# Side-chain choices in an antibody Fv against a carrier domain-containing protein

The target is a carrier domain-containing protein: MTEAEVDERIRALIEPFNKKGVTITNDTTFANDLEFDSLTVMDFVAEIEDEFDIIISMNQQAEIETYGQLVTAVHKLQGS

The starting Fv, numbered sequentially along each chain: VH: QVQLQESGPGLVKPSQTLSLTCSFSGFSLTTSGLGVGWIRQPSGKGLEWLAYISYHDKKRYNPSLKSRLTISKDTSKNQVSLKITSVTAADTAVYFCARLQRRAFDYWGQGTLVTVSS VL: DIQMTQSTSSLSASVGDRVTITCRASQRIVDRLAWYQQKPGKAVKLLIYYINLLQSGVPSRFSGSGSGTDYTLTISSLQQEDFATYFCQQFYSIALTFGQGTKLEIK

Structure prediction before any mutation:
Amino acid sequence: MTEAEVDERIRALIEPFNKKGVTITNDTTFANDLEFDSLTVMDFVAEIEDEFDIIISMNQQAEIETYGQLVTAVHKLQGS
Amino acid sequence: QVQLQESGPGLVKPSQTLSLTCSFSGFSLTTSGLGVGWIRQPSGKGLEWLAYISYHDKKRYNPSLKSRLTISKDTSKNQVSLKITSVTAADTAVYFCARLQRRAFDYWGQGTLVTVSS
Amino acid sequence: DIQMTQSTSSLSASVGDRVTITCRASQRIVDRLAWYQQKPGKAVKLLIYYINLLQSGVPSRFSGSGSGTDYTLTISSLQQEDFATYFCQQFYSIALTFGQGTKLEIK
Repeated sequence: MTEAEVDERIRALIEPFNKKGVTITNDTTFANDLEFDSLTVMDFVAEIEDEFDIIISMNQQAEIETYGQLVTAVHKLQGS
Repeated sequence: QVQLQESGPGLVKPSQTLSLTCSFSGFSLTTSGLGVGWIRQPSGKGLEWLAYISYHDKKRYNPSLKSRLTISKDTSKNQVSLKITSVTAADTAVYFCARLQRRAFDYWGQGTLVTVSS
Repeated sequence: DIQMTQSTSSLSASVGDRVTITCRASQRIVDRLAWYQQKPGKAVKLLIYYINLLQSGVPSRFSGSGSGTDYTLTISSLQQEDFATYFCQQFYSIALTFGQGTKLEIK
């Protein structure tokens, strides 16, 4: 998948979690802008993992703060 | 209160298709992040995962059984169904359905015994 | 497929004992491991997911640890209601697999 295709797919997956209706850009933060708590992050990451058939380790999750970083990380993990 | 209940035929003849239904309450498969799966346990044996289906209709099957399994859902009825074709005595087991969240099964039904016998 | 091995099929203990149940994966599973409790006539109960995270409503005497291929479930002070069969499960791969179970019996 291209990074643009990954982005489109993740946008579909995040919509049910985006309770505030925040406009999502590459700089949108999960904690501050989307206001995800730790359980919401775990739910959402599990959906990403299942959709893309990847594993995002706890160390990798800790380094992902913005939407754009997630798209890039998912795209890279698919290519491994 | 999350509850799941399995229903099945009790007895099935060899070579036939086994059909199971999971009816659940206290959650809906319209809720993001949820799924329902099937696990079986032959008498005195361990647990074997069979399949699961997600809220947005993503399906996963145990690779060793995939050619014989079909999972489906009816979201309006809060039901998930599993079919297993061409059954043999090796398919005799207690069958459980369970809610999937974060790829773990957090709530289980009581199980239903299915015996394959002529 | 990733095989999960619980080398001990049955373990005897007394109320108040500290009990450790082990589980080994045939390959590294990162942090994708869960523990379940099964009692006759009762629904199976999720105890722990992601190695060491307690499911809501599970008593704090239950804990999990491990890394790589080797994992443990510990009950710090065994209670009468803890006599059951315990299963580990990996959810690292698409093919979800369980250990064979460890039956914990009263001594």

All structures and binding effects described here are computed predictions, and none is an experimental measurement.

## The VL tyrosines

The first variant combines VL Y49F and VL Y92F. Under these mutations, predicted binding to the target is essentially unaffected. In CDR-L3, F92 rests against target I55 as the tyrosine does, while in the framework F49 keeps only a marginal contact with target M42. Both rings remain, and their hydroxyls appear to add little here. The starting design stays the running best.

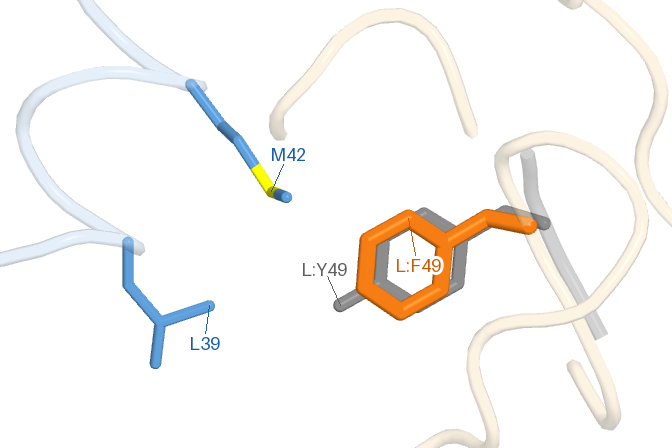
VL Y49F near target L39 and M42, with the old side chain in gray, the new one in orange and target residues in blue. Here and below, any dashes link polar atoms that lie close in one sampled model; some don't hold up in repeat predictions, and the text doesn't count them.

## CDR-L1 and target E49

The VL R32E variant is classed as strongly affinity-reducing in the prediction. R32 does three jobs: it forms a salt bridge with target E49, lies against target I55 and hydrogen-bonds to the backbone of target I56. The variant has no reliable pose, so the explanation is an inference. Glutamate cannot donate that hydrogen bond, and it would put a negative charge beside another.

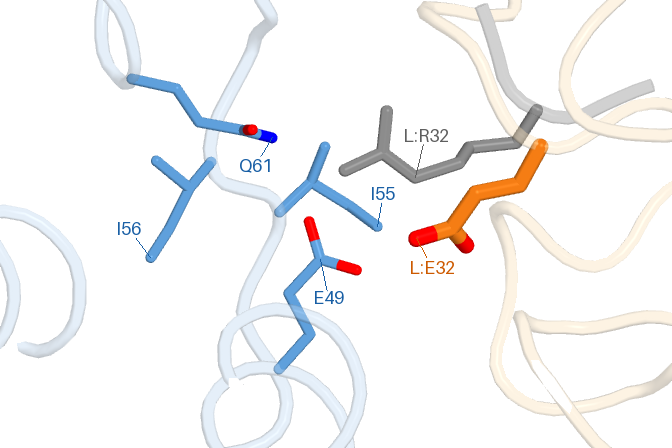
VL R32E laid onto the earlier design's pose, with target E49, I55, I56 and Q61.

With VL R32F, the binder is expected to hold the target less firmly. Again the variant cannot be placed with confidence. A phenyl ring might still cover target I55, but it offers neither a positive charge nor a hydrogen-bond donor. The loss is smaller than with glutamate, plausibly because a neutral ring adds no repulsion.

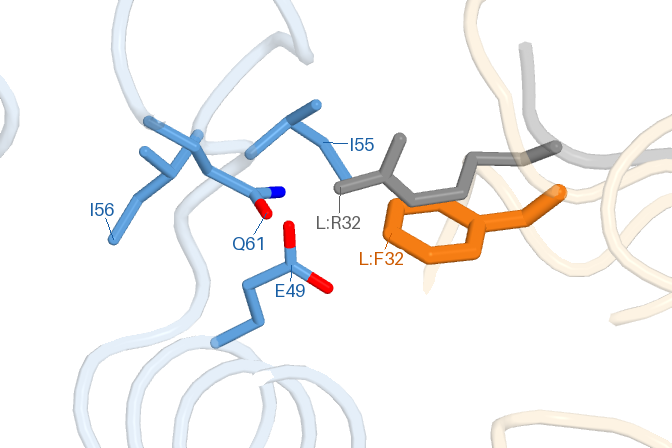
VL R32F laid onto the earlier design's pose, beside target E49, I55, I56 and Q61.

Under VL R32Y, modelled binding is also worse, and the pose is uncertain. Tyrosine can donate a hydrogen bond, but that apparently does not replace the charge and flexible reach of arginine. The running best keeps R32.

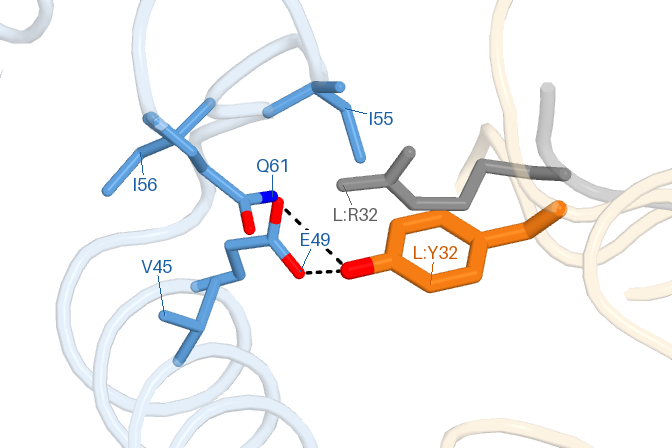
VL R32Y among target V45, E49, I55, I56 and Q61.

Pairing VH S32V with VL R32E gives a variant predicted to be strongly affinity-reducing. In the running best, VH S32 of CDR-H1 sits against target P16 and F17. Valine might suit that nonpolar patch, but there is no dependable pose in which to check. Because R32E causes a large loss by itself, the pair says little about the valine.

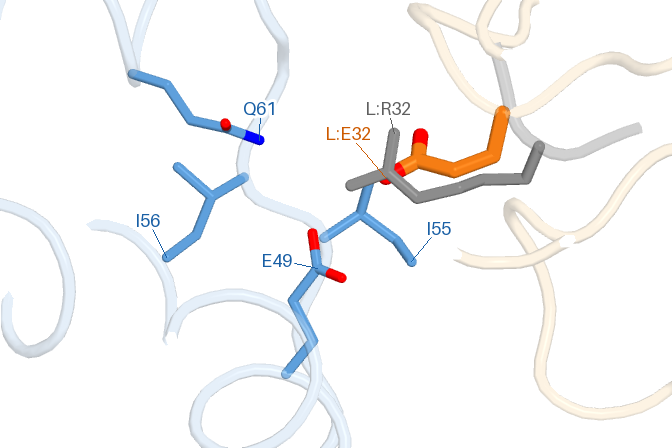
VL R32E, from the double mutant, with target E49, I55, I56 and Q61.

## CDR-L2 and target M42

With VL Y50M, the binder is predicted to hold the target about as firmly as before. Y50 leans on target M42, whereas M50 finds no lasting contact, and neighbouring VL Y49 also loses its packing on M42. These contacts seem dispensable in this setting, perhaps because VL L53 and VH R102 also cover that methionine. The mutation is not carried forward.

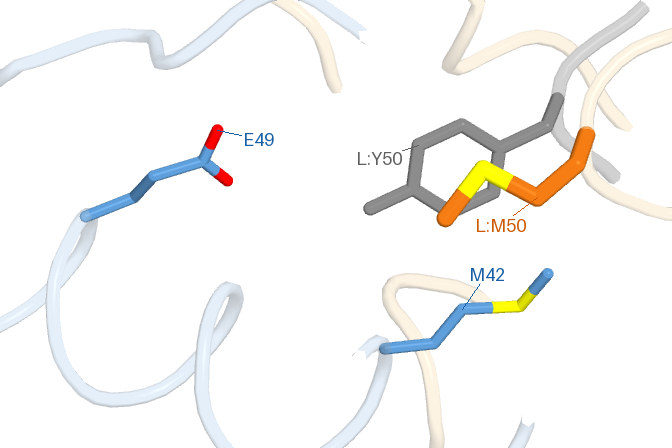
VL Y50M near target M42 and E49.

## CDR-H3 and the acidic helix

Under VH Q101R and VH R103H together, computed binding is better. At position 101, a hydrogen bond to target D43 becomes a salt bridge. At position 103, a salt bridge to target E49 gives way to a hydrogen bond, and the histidine ring also packs against target A46.

In effect, a positive charge moves along the loop toward target D43, while a compact ring settles over a small alanine. Both changes make chemical sense, but this variant cannot divide the credit between them. It becomes the running best, and both mutations are carried forward.

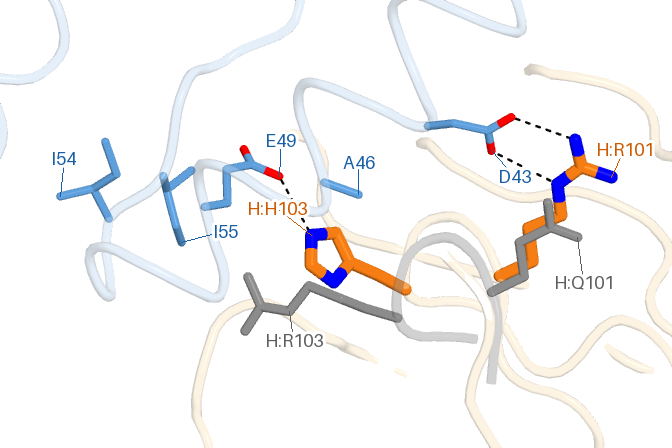
VH Q101R and R103H with target D43, A46, E49, I54 and I55.

## The flanking loops

The variant carrying VH H56V and VL R32Y is classed as strongly affinity-reducing by the computation. H56, in CDR-H2, only grazes target L13, while R32 has its three contacts with target E49, I55 and I56. Neither replacement can be positioned reliably. R32Y alone costs less in the starting design, so H56V may add to the damage, but the different background prevents a clean comparison.

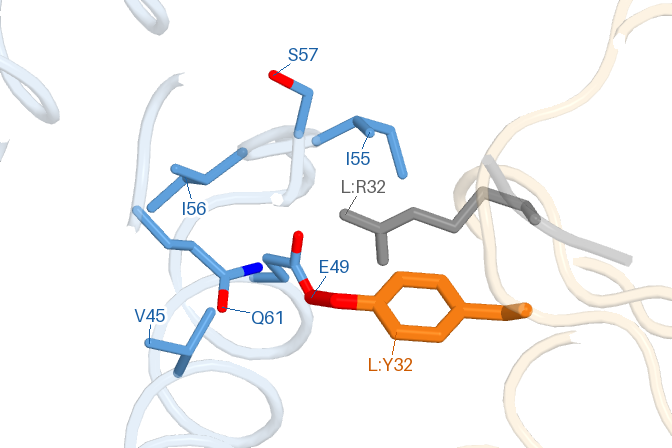
VL R32Y with target V45, E49, I55, I56, S57 and Q61.

With VH S32P, the binder is expected to grip the target more firmly. Proline lies against target P16 and F17, just as serine does. Elsewhere, the hydrogen bonds to target E47 from the VH G33 backbone and from VH Y55 disappear, as does the packing of VL Y49 on target M42, so the contacts alone do not explain the gain. A nonpolar ring may match this patch better than a hydroxyl, and proline may also stiffen CDR-H1. S32P joins the running best.

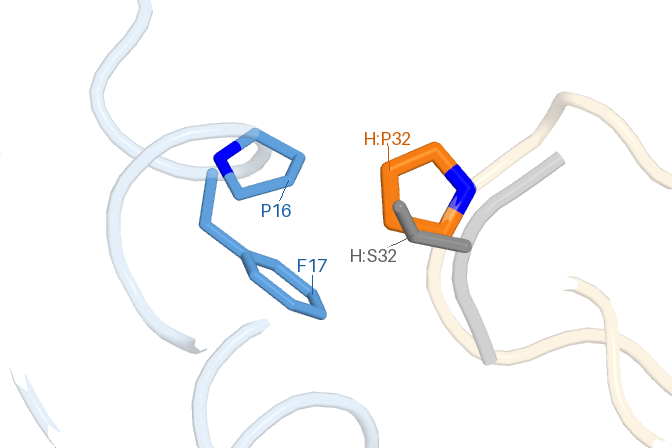
VH S32P beside target P16 and F17.

## Around target M42 and D43

Under VL Y49F and VL Y50F, predicted binding is worse. F49 packs against target M42, where Y49 only brushes L39 and M42, and F50 keeps the tyrosine's contacts with target M42 and M58. No packing is evidently lost that would account for the result. Y49F is tolerated in the first variant, which casts some suspicion on Y50F, yet Y50M also removes that hydroxyl without a clear cost. The backgrounds differ, and the cause remains open. Both tyrosines stay.

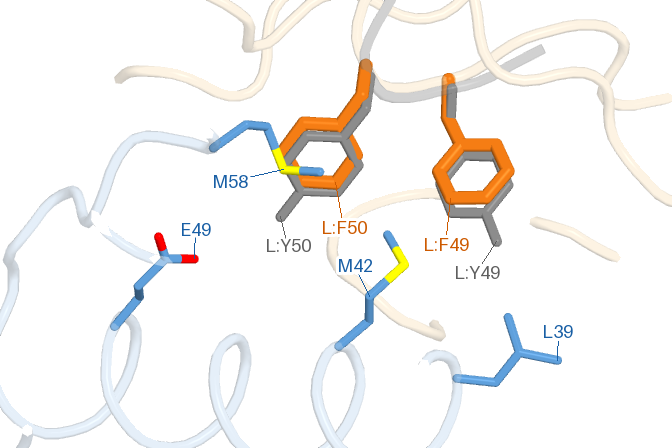
VL Y49F and Y50F with target L39, M42, E49 and M58.

VH R101G is predicted to be a strongly affinity-reducing mutation. It removes the side chain that forms a salt bridge with target D43, and no trustworthy pose emerges. Glycine may also loosen CDR-H3, so this variant alone cannot separate lost contact from added flexibility.

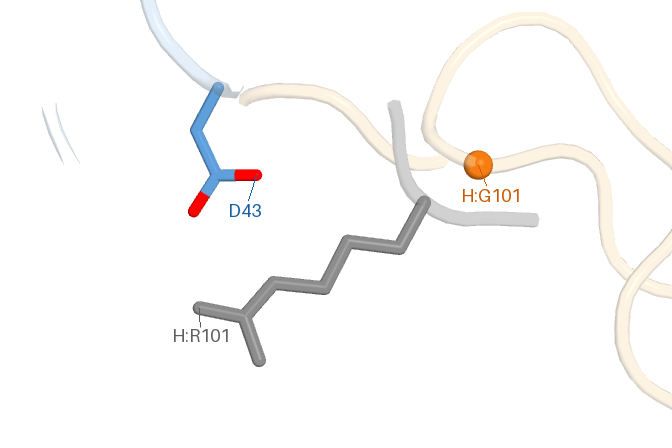
VH R101G near target D43.

With VH R101A, the modelled binder holds the target far less firmly, again without a settled pose. Alanine restrains the backbone more than glycine does, but its methyl group cannot pair with target D43. The missing arginine side chain is therefore a likelier explanation for both losses than flexibility. R101 is retained.

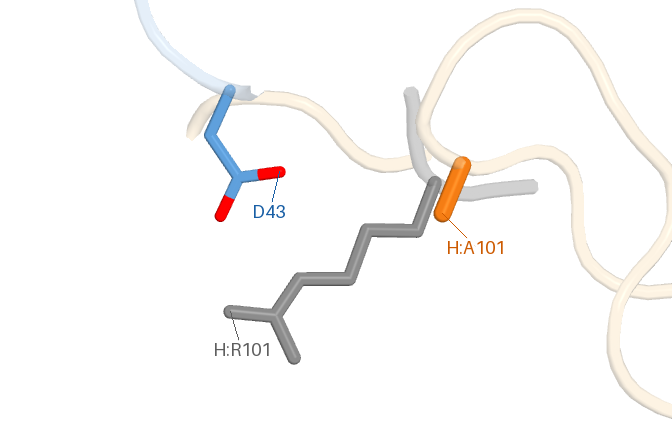
VH R101A near target D43.

## The CDR-L1 edge

Under VL V30D, binding to the target is predicted to improve. V30 rests on target S57, whereas D30 only skims target I55. Its neighbour VL D31 loses both its packing on target M58 and a hydrogen bond to that residue's backbone. Across the interface, VH Y55 gains packing on target P16, and VH H56 on target L13.

The aspartate makes no contact that explains the improvement. One reading is that releasing this edge lets the Fv settle toward the nonpolar patch under CDR-H2, which illustrates why the whole interface needs inspecting after a single mutation. V30D enters the running best.

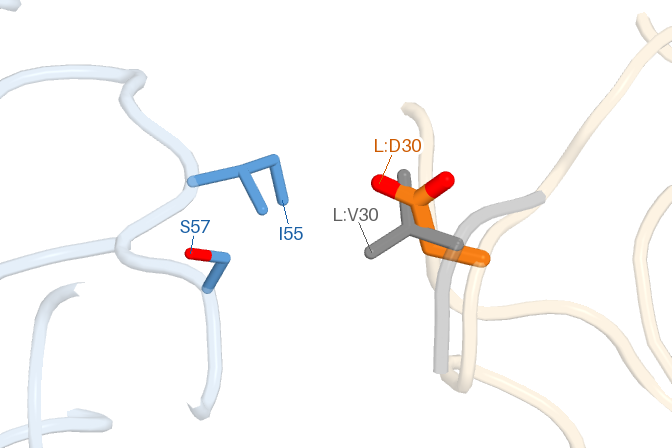
VL V30D with target I55 and S57.

## VH contacts with target D50 and D43

The prediction classes VH Y52F as affinity-reducing. Y52, in CDR-H2, both hydrogen-bonds to target D50 and packs against it, while F52 hardly reaches it. VL D31 regains contact with target M58, but VH Y55 and H56 lose their packing on target P16 and L13. Since only a hydroxyl is removed, its hydrogen bond probably helps seat this side of the Fv. The running best keeps Y52.

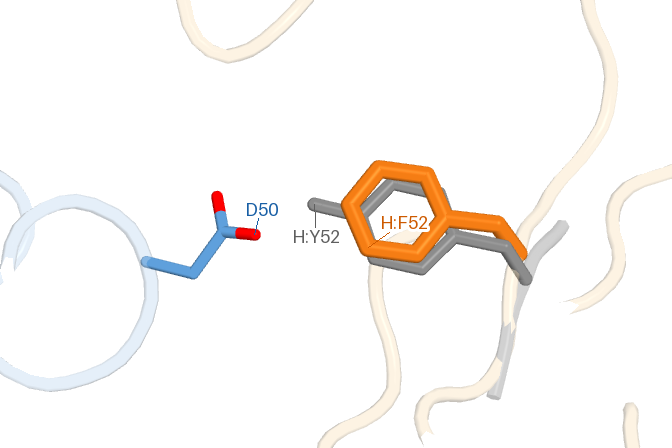
VH Y52F beside target D50.

With VH R101S, the binder is expected to hold the target much less firmly. Serine makes only glancing contact with target D43, in place of the arginine's salt bridge. Together with glycine and alanine, it suggests that this position needs length and positive charge, and that a small polar group is no substitute.

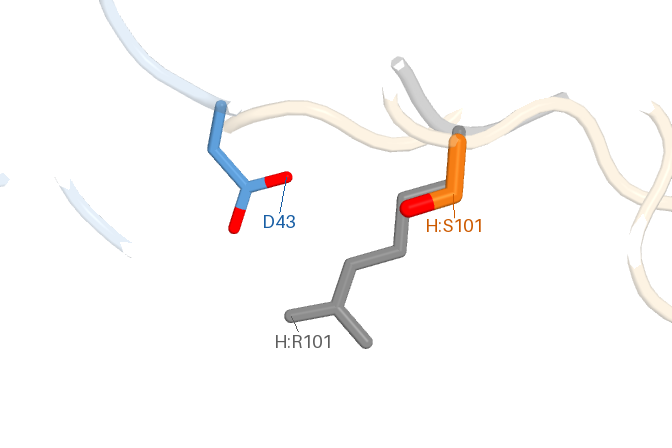
VH R101S near target D43.

Under VH Y52T and VL Y49R, computed binding is far worse. T52 loses the tyrosine's hold on target D50, and R49, replacing a ring at the fringe of target M42, finds no stable partner. VH Y55 and H56 come away from target P16 and L13, and VH R102 loses its hydrogen bond to the backbone of target L39. Threonine's hydroxyl probably sits too close to its own backbone to reach the aspartate, although the loss cannot be assigned to either mutation alone. Neither is kept.

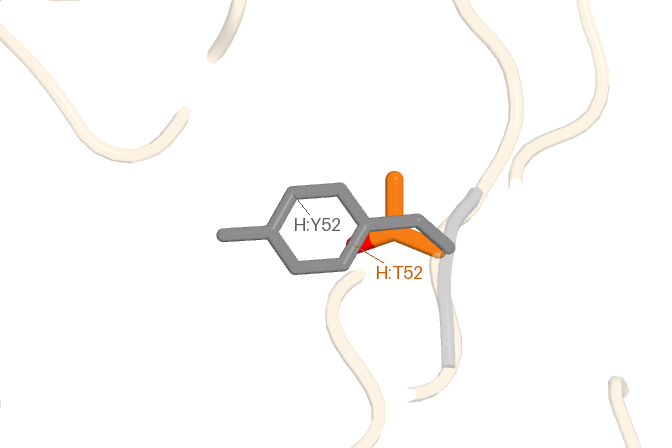
VH Y52T, with the old binder laid onto the new pose and no target residue close enough to be drawn.

## The interface as a whole

The best design overall carries VH S32P, Q101R and R103H together with VL V30D. Its predicted binding is far better than that of the starting design, and its interface is modelled with confidence.

Its sequence is: VH: QVQLQESGPGLVKPSQTLSLTCSFSGFSLTTPGLGVGWIRQPSGKGLEWLAYISYHDKKRYNPSLKSRLTISKDTSKNQVSLKITSVTAADTAVYFCARLRRHAFDYWGQGTLVTVSS VL: DIQMTQSTSSLSASVGDRVTITCRASQRIDDRLAWYQQKPGKAVKLLIYYINLLQSGVPSRFSGSGSGTDYTLTISSLQQEDFATYFCQQFYSIALTFGQGTKLEIK

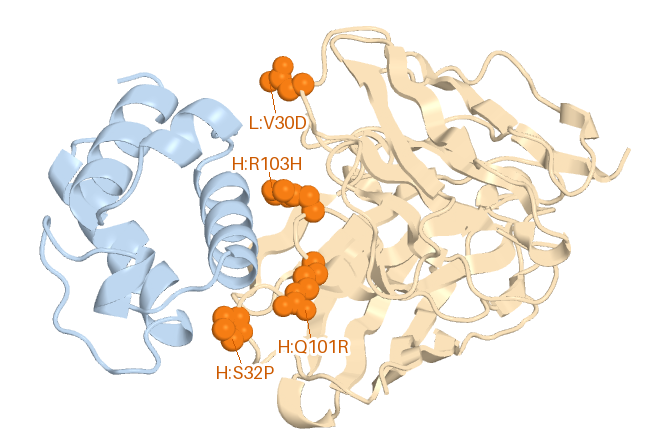
The whole final complex, with the target in pale blue, the binder in pale orange and the side chains that differ from the start as orange spheres.

The predictions favor a binder that meets the target's acidic helix with positive charges and well-placed hydrogen-bond donors. Target D43 takes arginines at VH 101 and 102. Target E49 takes an arginine at VL 32 and accommodates a histidine at VH 103, while target D50 pairs with VH R60 and the hydroxyl of VH Y52.

Around this polar centre, the predictions favor rings and nonpolar side chains. VH P32, Y55 and H56 cover the target patch formed by L13, P16 and F17, VL Y50 and L53 cover target M42, and an aromatic ring at VL 92 meets target I55. At VL 30, aspartate is preferred to valine despite making little direct contact.

The changes to avoid, by these predictions, are a small residue at VH 101, an aromatic or especially an acidic residue at VL 32, loss of the tyrosine at VH 52, and phenylalanine at both VL 49 and 50.